Designing a minibinder against a DUF2891 domain-containing protein

The target was a DUF2891 domain-containing protein from Pseudomonadota.

Target sequence: MTTHYPDDAAIERLARGLIERSLPKSVWTHAAHFGAALWLLRAHGLSETTRRMPSIIRAYNEATATPNTDDSGYHETITLASLRAADALLAARPGAPLHEILDELMATTMGRPDWLLAHWSKAVLFSVAARRGWVEPDLAPFQP

Starting binder: MPLSPAERRRRAYRVARRLLERYGPDAVEFMVEQGYLAPEDFGGDPDVDQQDVYRAARELLRRR

All structures and binding outcomes here were predicted by computation, and none came from an assay.

In round 1, Y36I/Q50W was predicted to be neutral. The binder's loop residue Tyr36 had touched target Thr29, His30, His33 and Pro113 and hydrogen-bonded to His30, whereas isoleucine reached only His33. In binder helix 3, Gln50 had rested against target Lys25, but tryptophan found no stable partner. The contacts did not explain why these losses were tolerated. The starting binder remained the parent sequence.

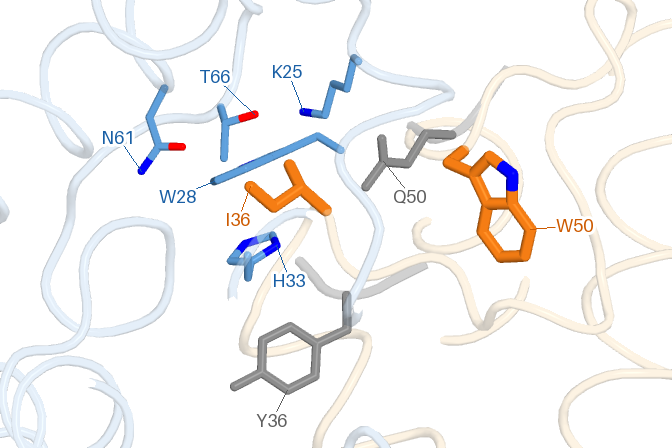
Y36I/Q50W near target Lys25, Trp28 and His33, with the old binder laid onto the new pose, old side chains gray, new ones orange and target residues blue. Each close-up shows one of several predicted models, with close polar atoms joined by dashes; some don't hold up in repeat predictions, and the text doesn't count them.

Round 2 tried Q34E/Y36F, which was predicted to impair binding. Gln34, in binder helix 2, had lain against target Ile78, and the variant could not be placed reliably. A charge beside that hydrophobic residue may have been costly, as may the removal of the binder's Tyr36 hydroxyl.

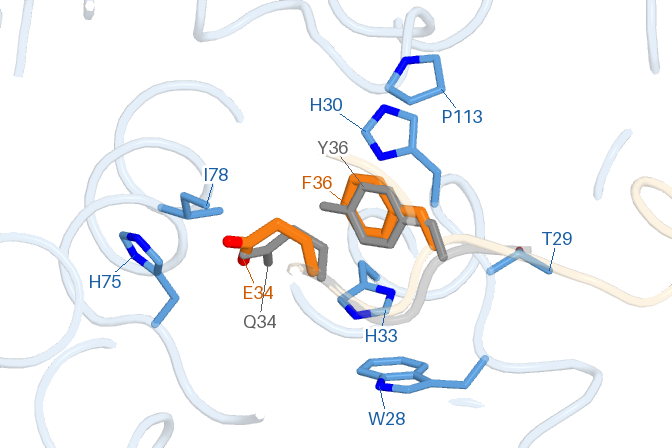
Q34E/Y36F laid onto the earlier pose, near target His30, His33, His75 and Ile78.

A38T/Q50E, in round 3, was predicted to be deleterious. Binder loop residue Ala38 had only grazed target Thr29, and Gln50 had met target Lys25. Although glutamate might have paired with that lysine, no convincing complex emerged, and the cause was unclear.

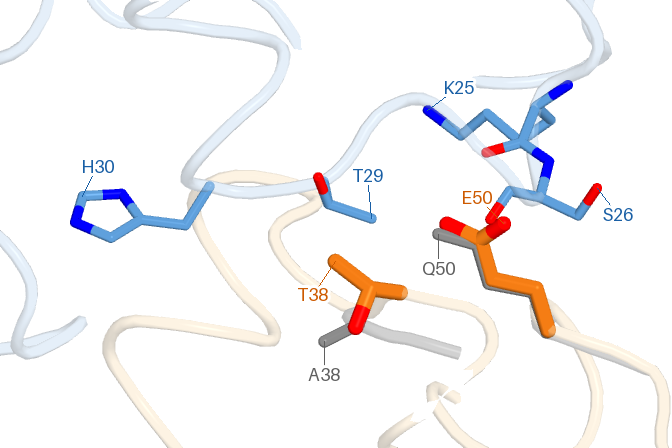
A38T/Q50E laid onto the earlier pose, near target Lys25 and Thr29.

In round 4, A27N/E29I was predicted to impair binding. On binder helix 2, Ala27 had sat against target Asp114, while Glu29 had formed a salt bridge with target Lys122 and touched Phe126. Isoleucine cannot make that bridge, which may be partly why the variant's placement became uncertain.

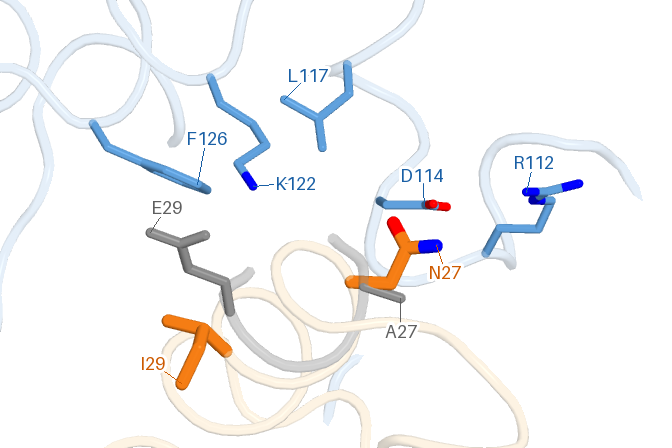
A27N/E29I laid onto the earlier pose, near target Asp114, Lys122 and Phe126.

For E29N/Q50E in round 5, the predicted effect was deleterious. No dependable pose was found. The short, uncharged asparagine was probably less able than the binder's Glu29 to reach target Lys122 and Phe126, though Q50E may also have contributed.

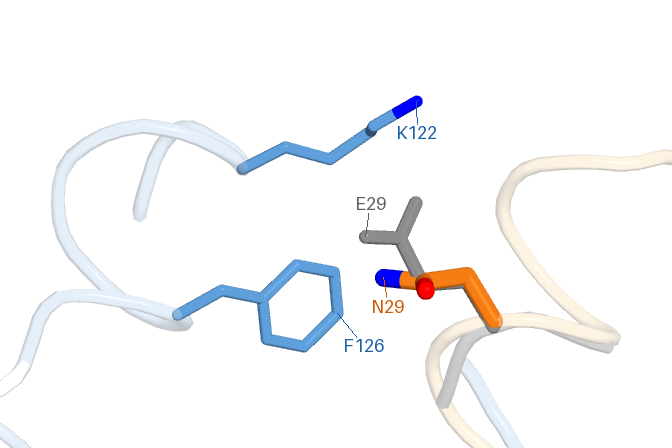
E29N laid onto the earlier pose, near target Lys122 and Phe126.

Round 6 introduced Q34L/L37M, which was predicted to improve binding. Binder Leu34 kept the contact with target Ile78 and added His75, suggesting that this patch suited a nonpolar side chain. In the binder loop, Leu37 had only brushed target Ser26 and Thr29, whereas the flexible methionine settled against Lys25 and Ser26. Binder Glu33 also gained a backbone hydrogen bond with target Arg131. Neither swap was tested alone, and both entered the parent sequence.

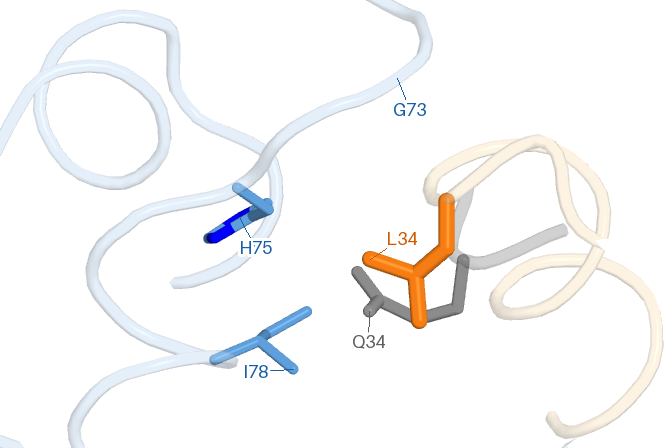
Q34L beside target Gly73, His75 and Ile78.

D26S/E33S/A38P, in round 7, was predicted to be beneficial. Binder Asp26, in helix 2, had formed a salt bridge with target Lys122 but sat near the negative charge of Asp114. Serine hydrogen-bonded to Asp114 instead, plausibly relieving repulsion. Binder Ser33 replaced glutamate's salt bridge to target Arg131 with a hydrogen bond and added a main-chain bond with Gly73. Binder Pro38, like alanine, hardly reached target Thr29, while binder Gln51 gained a hydrogen bond to the backbone of target Ala65. The three swaps were carried forward together.

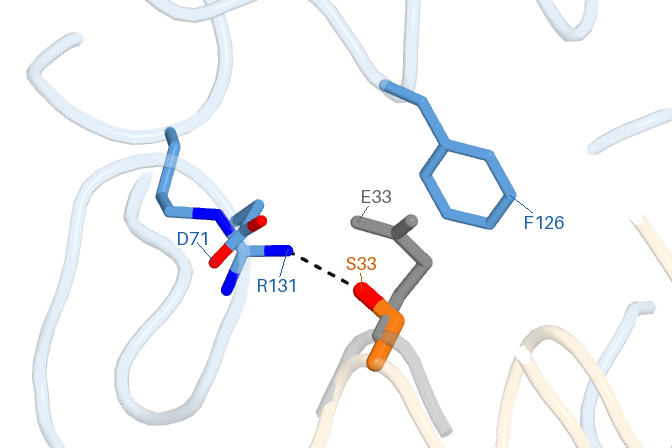
E33S beside target Asp71, Phe126 and Arg131.

In round 8, S26K/R58E was predicted to impair binding severely. Binder Ser26 had hydrogen-bonded to target Asp114, and binder Arg58, in helix 3, to the backbone of target Asp71. The variant had no reliable pose. Lysine may have been too long for its site despite its complementary charge, and glutamate cannot donate a hydrogen bond as arginine does.

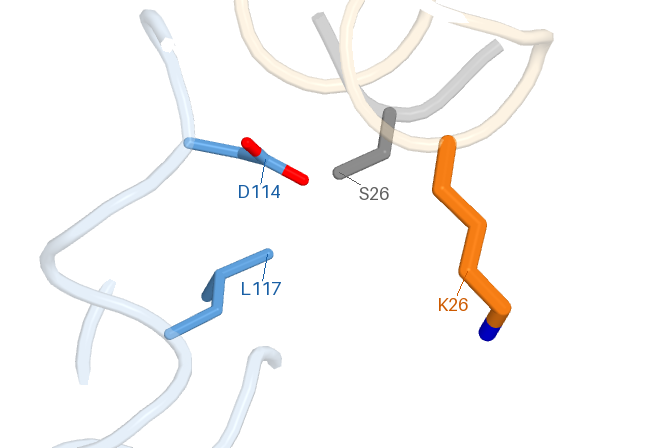
S26K beside target Asp114 and Leu117.

Round 9 tested F30R/Y36T, predicted to be strongly deleterious. Binder Phe30 had nestled among target Ile78, Pro113, Asp114, Leu117, Leu125 and Phe126, and binder Tyr36 against target His30 and His33. Putting a charge into the largely hydrophobic site around Phe30 was a likely reason that no clear complex formed.

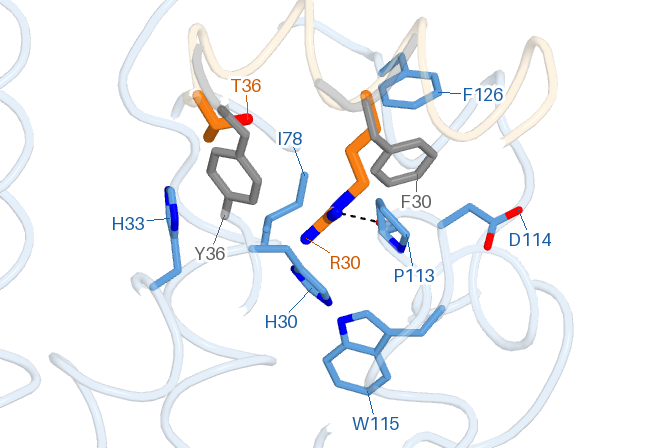
F30R/Y36T near target His30, His33, Ile78 and Phe126.

With L34Q/R58I in round 10, predicted binding was greatly impaired. The binder's placement became uncertain. Restoring glutamine presumably weakened packing at target His75 and Ile78, and isoleucine had no side-chain donor for the backbone of target Asp71.

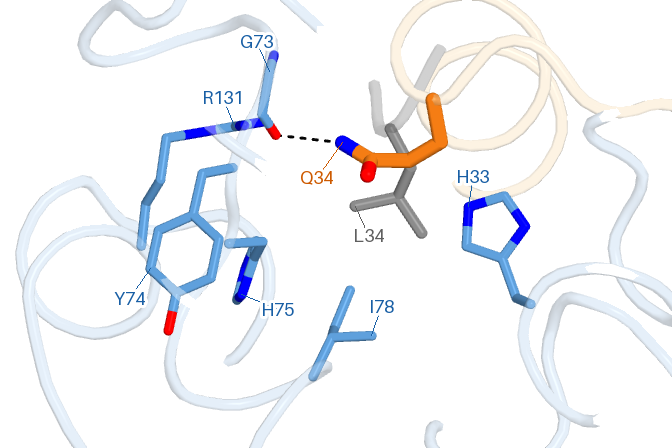
L34Q beside target Gly73, His75 and Ile78.

G35S/P38K, in round 11, was predicted to be highly deleterious. Binder Gly35 had made a backbone hydrogen bond with target Lys25, while Pro38 had little contact. Glycine permits unusual backbone angles and proline restricts them, so an altered loop shape might explain why the variant could not be confidently positioned.

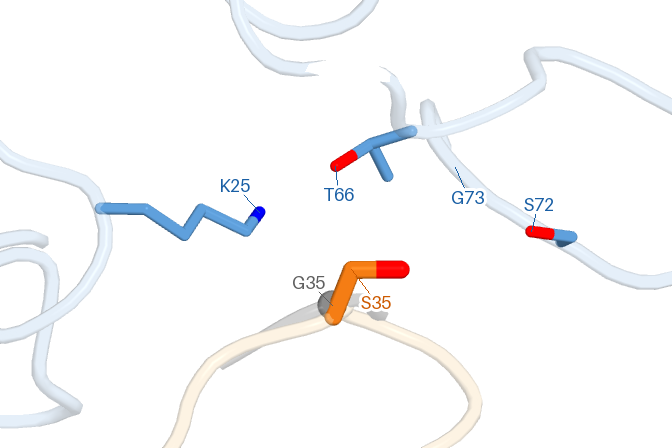
G35S near target Lys25, Thr66, Ser72 and Gly73.

In round 12, F30L/S33E was predicted to impair binding sharply. Binder Leu30 still touched target Asp114, Leu117 and Phe126 but lost Ile78, Pro113 and Leu125, apparently underfilling the site. Binder Glu33 regained the salt bridge with target Arg131 but lacked the backbone bonds with Gly73 and Arg131. Binder Ser26 also switched its hydrogen bond from target Asp114 to Lys122.

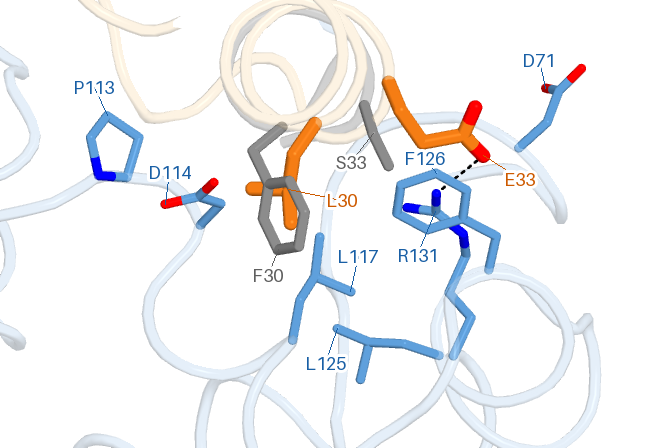
F30L/S33E near target Pro113, Leu117, Leu125, Phe126 and Arg131.

Round 13 tried E29W/Q50F, which was predicted to be beneficial. Binder Trp29 gave up the salt bridge but still lay against target Lys122 and Phe126. Binder Phe50 pressed against target Lys25 and Ala65, where glutamine had by then only skimmed Lys25 and Thr66. The broad rings may have buried enough nonpolar surface to outweigh the losses, which included binder Ser33's contact with target Phe126 and one of its bonds to Arg131. Both swaps joined the parent sequence.

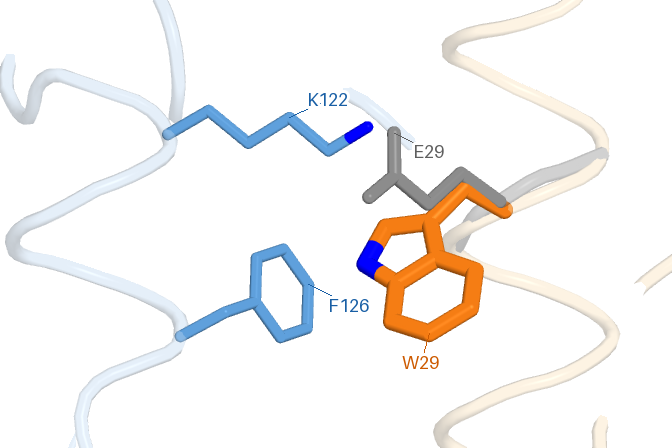
E29W beside target Lys122 and Phe126.

For S26D/W29S/G35R in round 14, the predicted effect was strongly deleterious. No trustworthy pose remained, and any of the swaps could have been responsible. Aspartate returned a like charge beside target Asp114, serine removed the ring lying on target Lys122 and Phe126, and arginine replaced the loop glycine bonded to target Lys25.

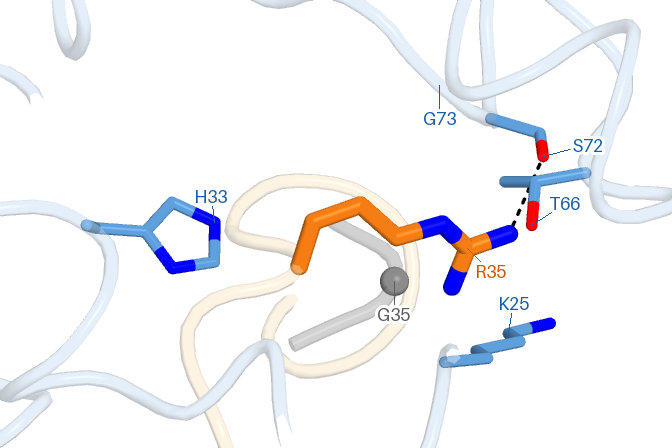
G35R near target Lys25, His33, Thr66 and Gly73.

S26D/L34T/A56P, in round 15, was predicted to impair binding. Binder Asp26 recovered its salt bridge with target Lys122 but again sat close to Asp114. Binder Thr34 made only glancing contacts where leucine had fitted against target His75 and Ile78. Binder position 56 had no consistent target contact before or after, though proline could have distorted helix 3. The binder's Trp29 and Phe50 also lost target Lys122 and Lys25, respectively.

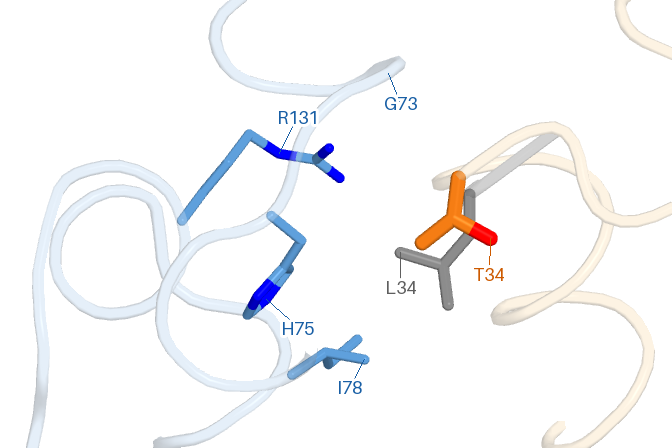
L34T beside target Gly73, His75 and Ile78.

In round 16, Y23E/L34D was predicted to be severely deleterious. Tyr23, in binder helix 1, had no lasting contact with the target. The lack of a well-defined complex therefore more plausibly reflected aspartate's charge beside target Ile78, although an effect on the binder's fold could not be excluded.

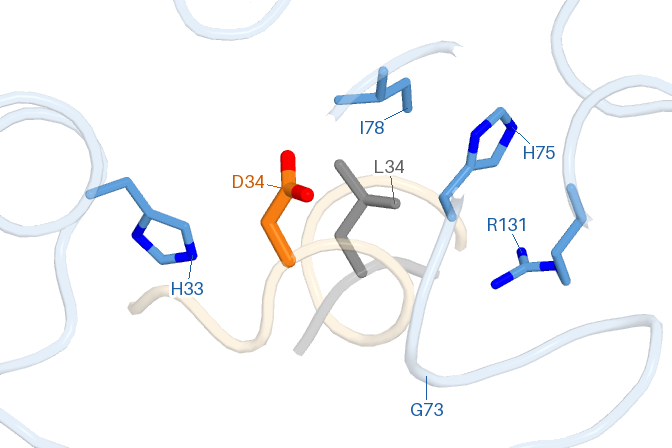
L34D beside target His33, His75 and Ile78.

Round 17 introduced F30S/Y36H/R58P, predicted to impair binding greatly. The variant could not be placed with confidence. Serine probably left the hydrophobic site around target Leu117 and Phe126 empty, while proline could not bond to target Asp71 as arginine had and may have disrupted helix 3. The effect of histidine beside target His30 and His33 could not be separated out.

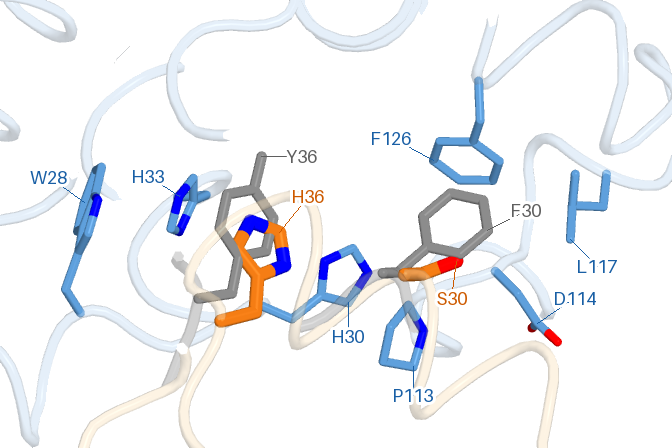
F30S/Y36H near target His30, His33, Leu117 and Phe126.

F30Y/L34F, in round 18, was predicted to be strongly deleterious. Binder Phe30 and Leu34 had both leaned on target Ile78, and the variant had no reliable placement. The added hydroxyl at position 30, the bulkier ring at 34, or both may have crowded this patch.

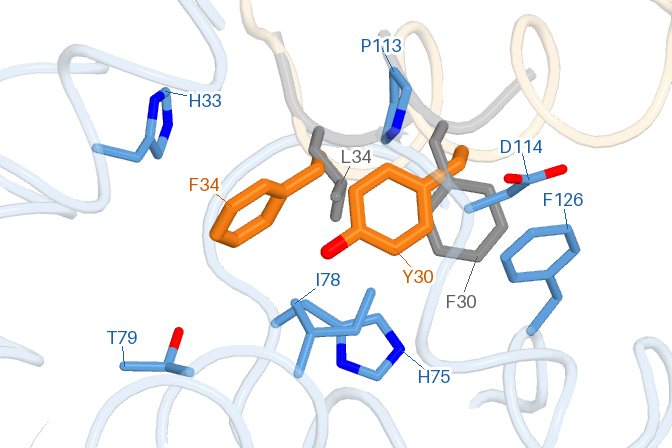
F30Y/L34F near target His75, Ile78, Pro113 and Phe126.

The best design overall came from round 13. It carried D26S/E29W/E33S/Q34L/L37M/A38P/Q50F, had a confidently modelled interface, and was predicted to bind far better than the starting binder.

Final binder: MPLSPAERRRRAYRVARRLLERYGPSAVWFMVSLGYMPPEDFGGDPDVDFQDVYRAARELLRRR

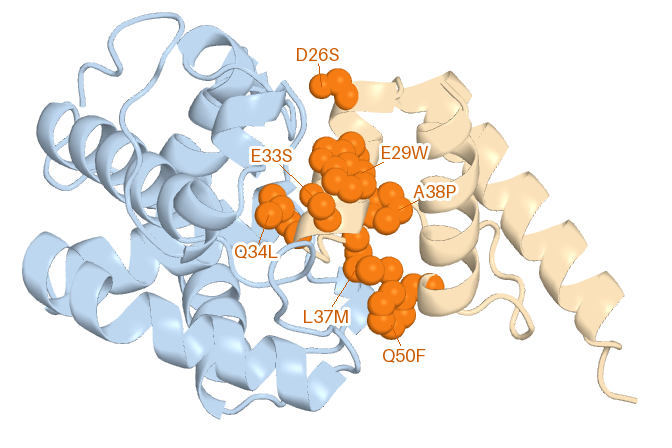
The final complex, with the target pale blue, the binder pale orange and side chains that differ from the start as orange spheres.

The predictions favored a binder whose helix 2 set Phe30 among target Ile78, Pro113, Leu117, Leu125 and Phe126, with a medium-sized aliphatic residue, Leu34, against target His75 and Ile78. Around this core they favored small polar side chains, with binder Ser26 beside target Asp114 and binder Ser33 making backbone bonds with target Gly73 and Arg131. They also favored aromatic rings at binder positions 29 and 50, covering target Lys122 and Phe126 on one side and Lys25 and Ala65 on the other. Binder Met37 lay along target Lys25, Ser26 and Trp28, while binder Gly35 and Arg58 supplied hydrogen bonds. Binder Tyr36 was retained but appeared replaceable in the starting design.

Because swaps always came in groups, these single-position preferences remained inferences. The predictions disfavored variants that replaced binder Phe30, Gly35 or Arg58, made position 34 polar, acidic or aromatic, shortened the side chain at 29, or returned a charge to 26 or 33, even when that restored a salt bridge.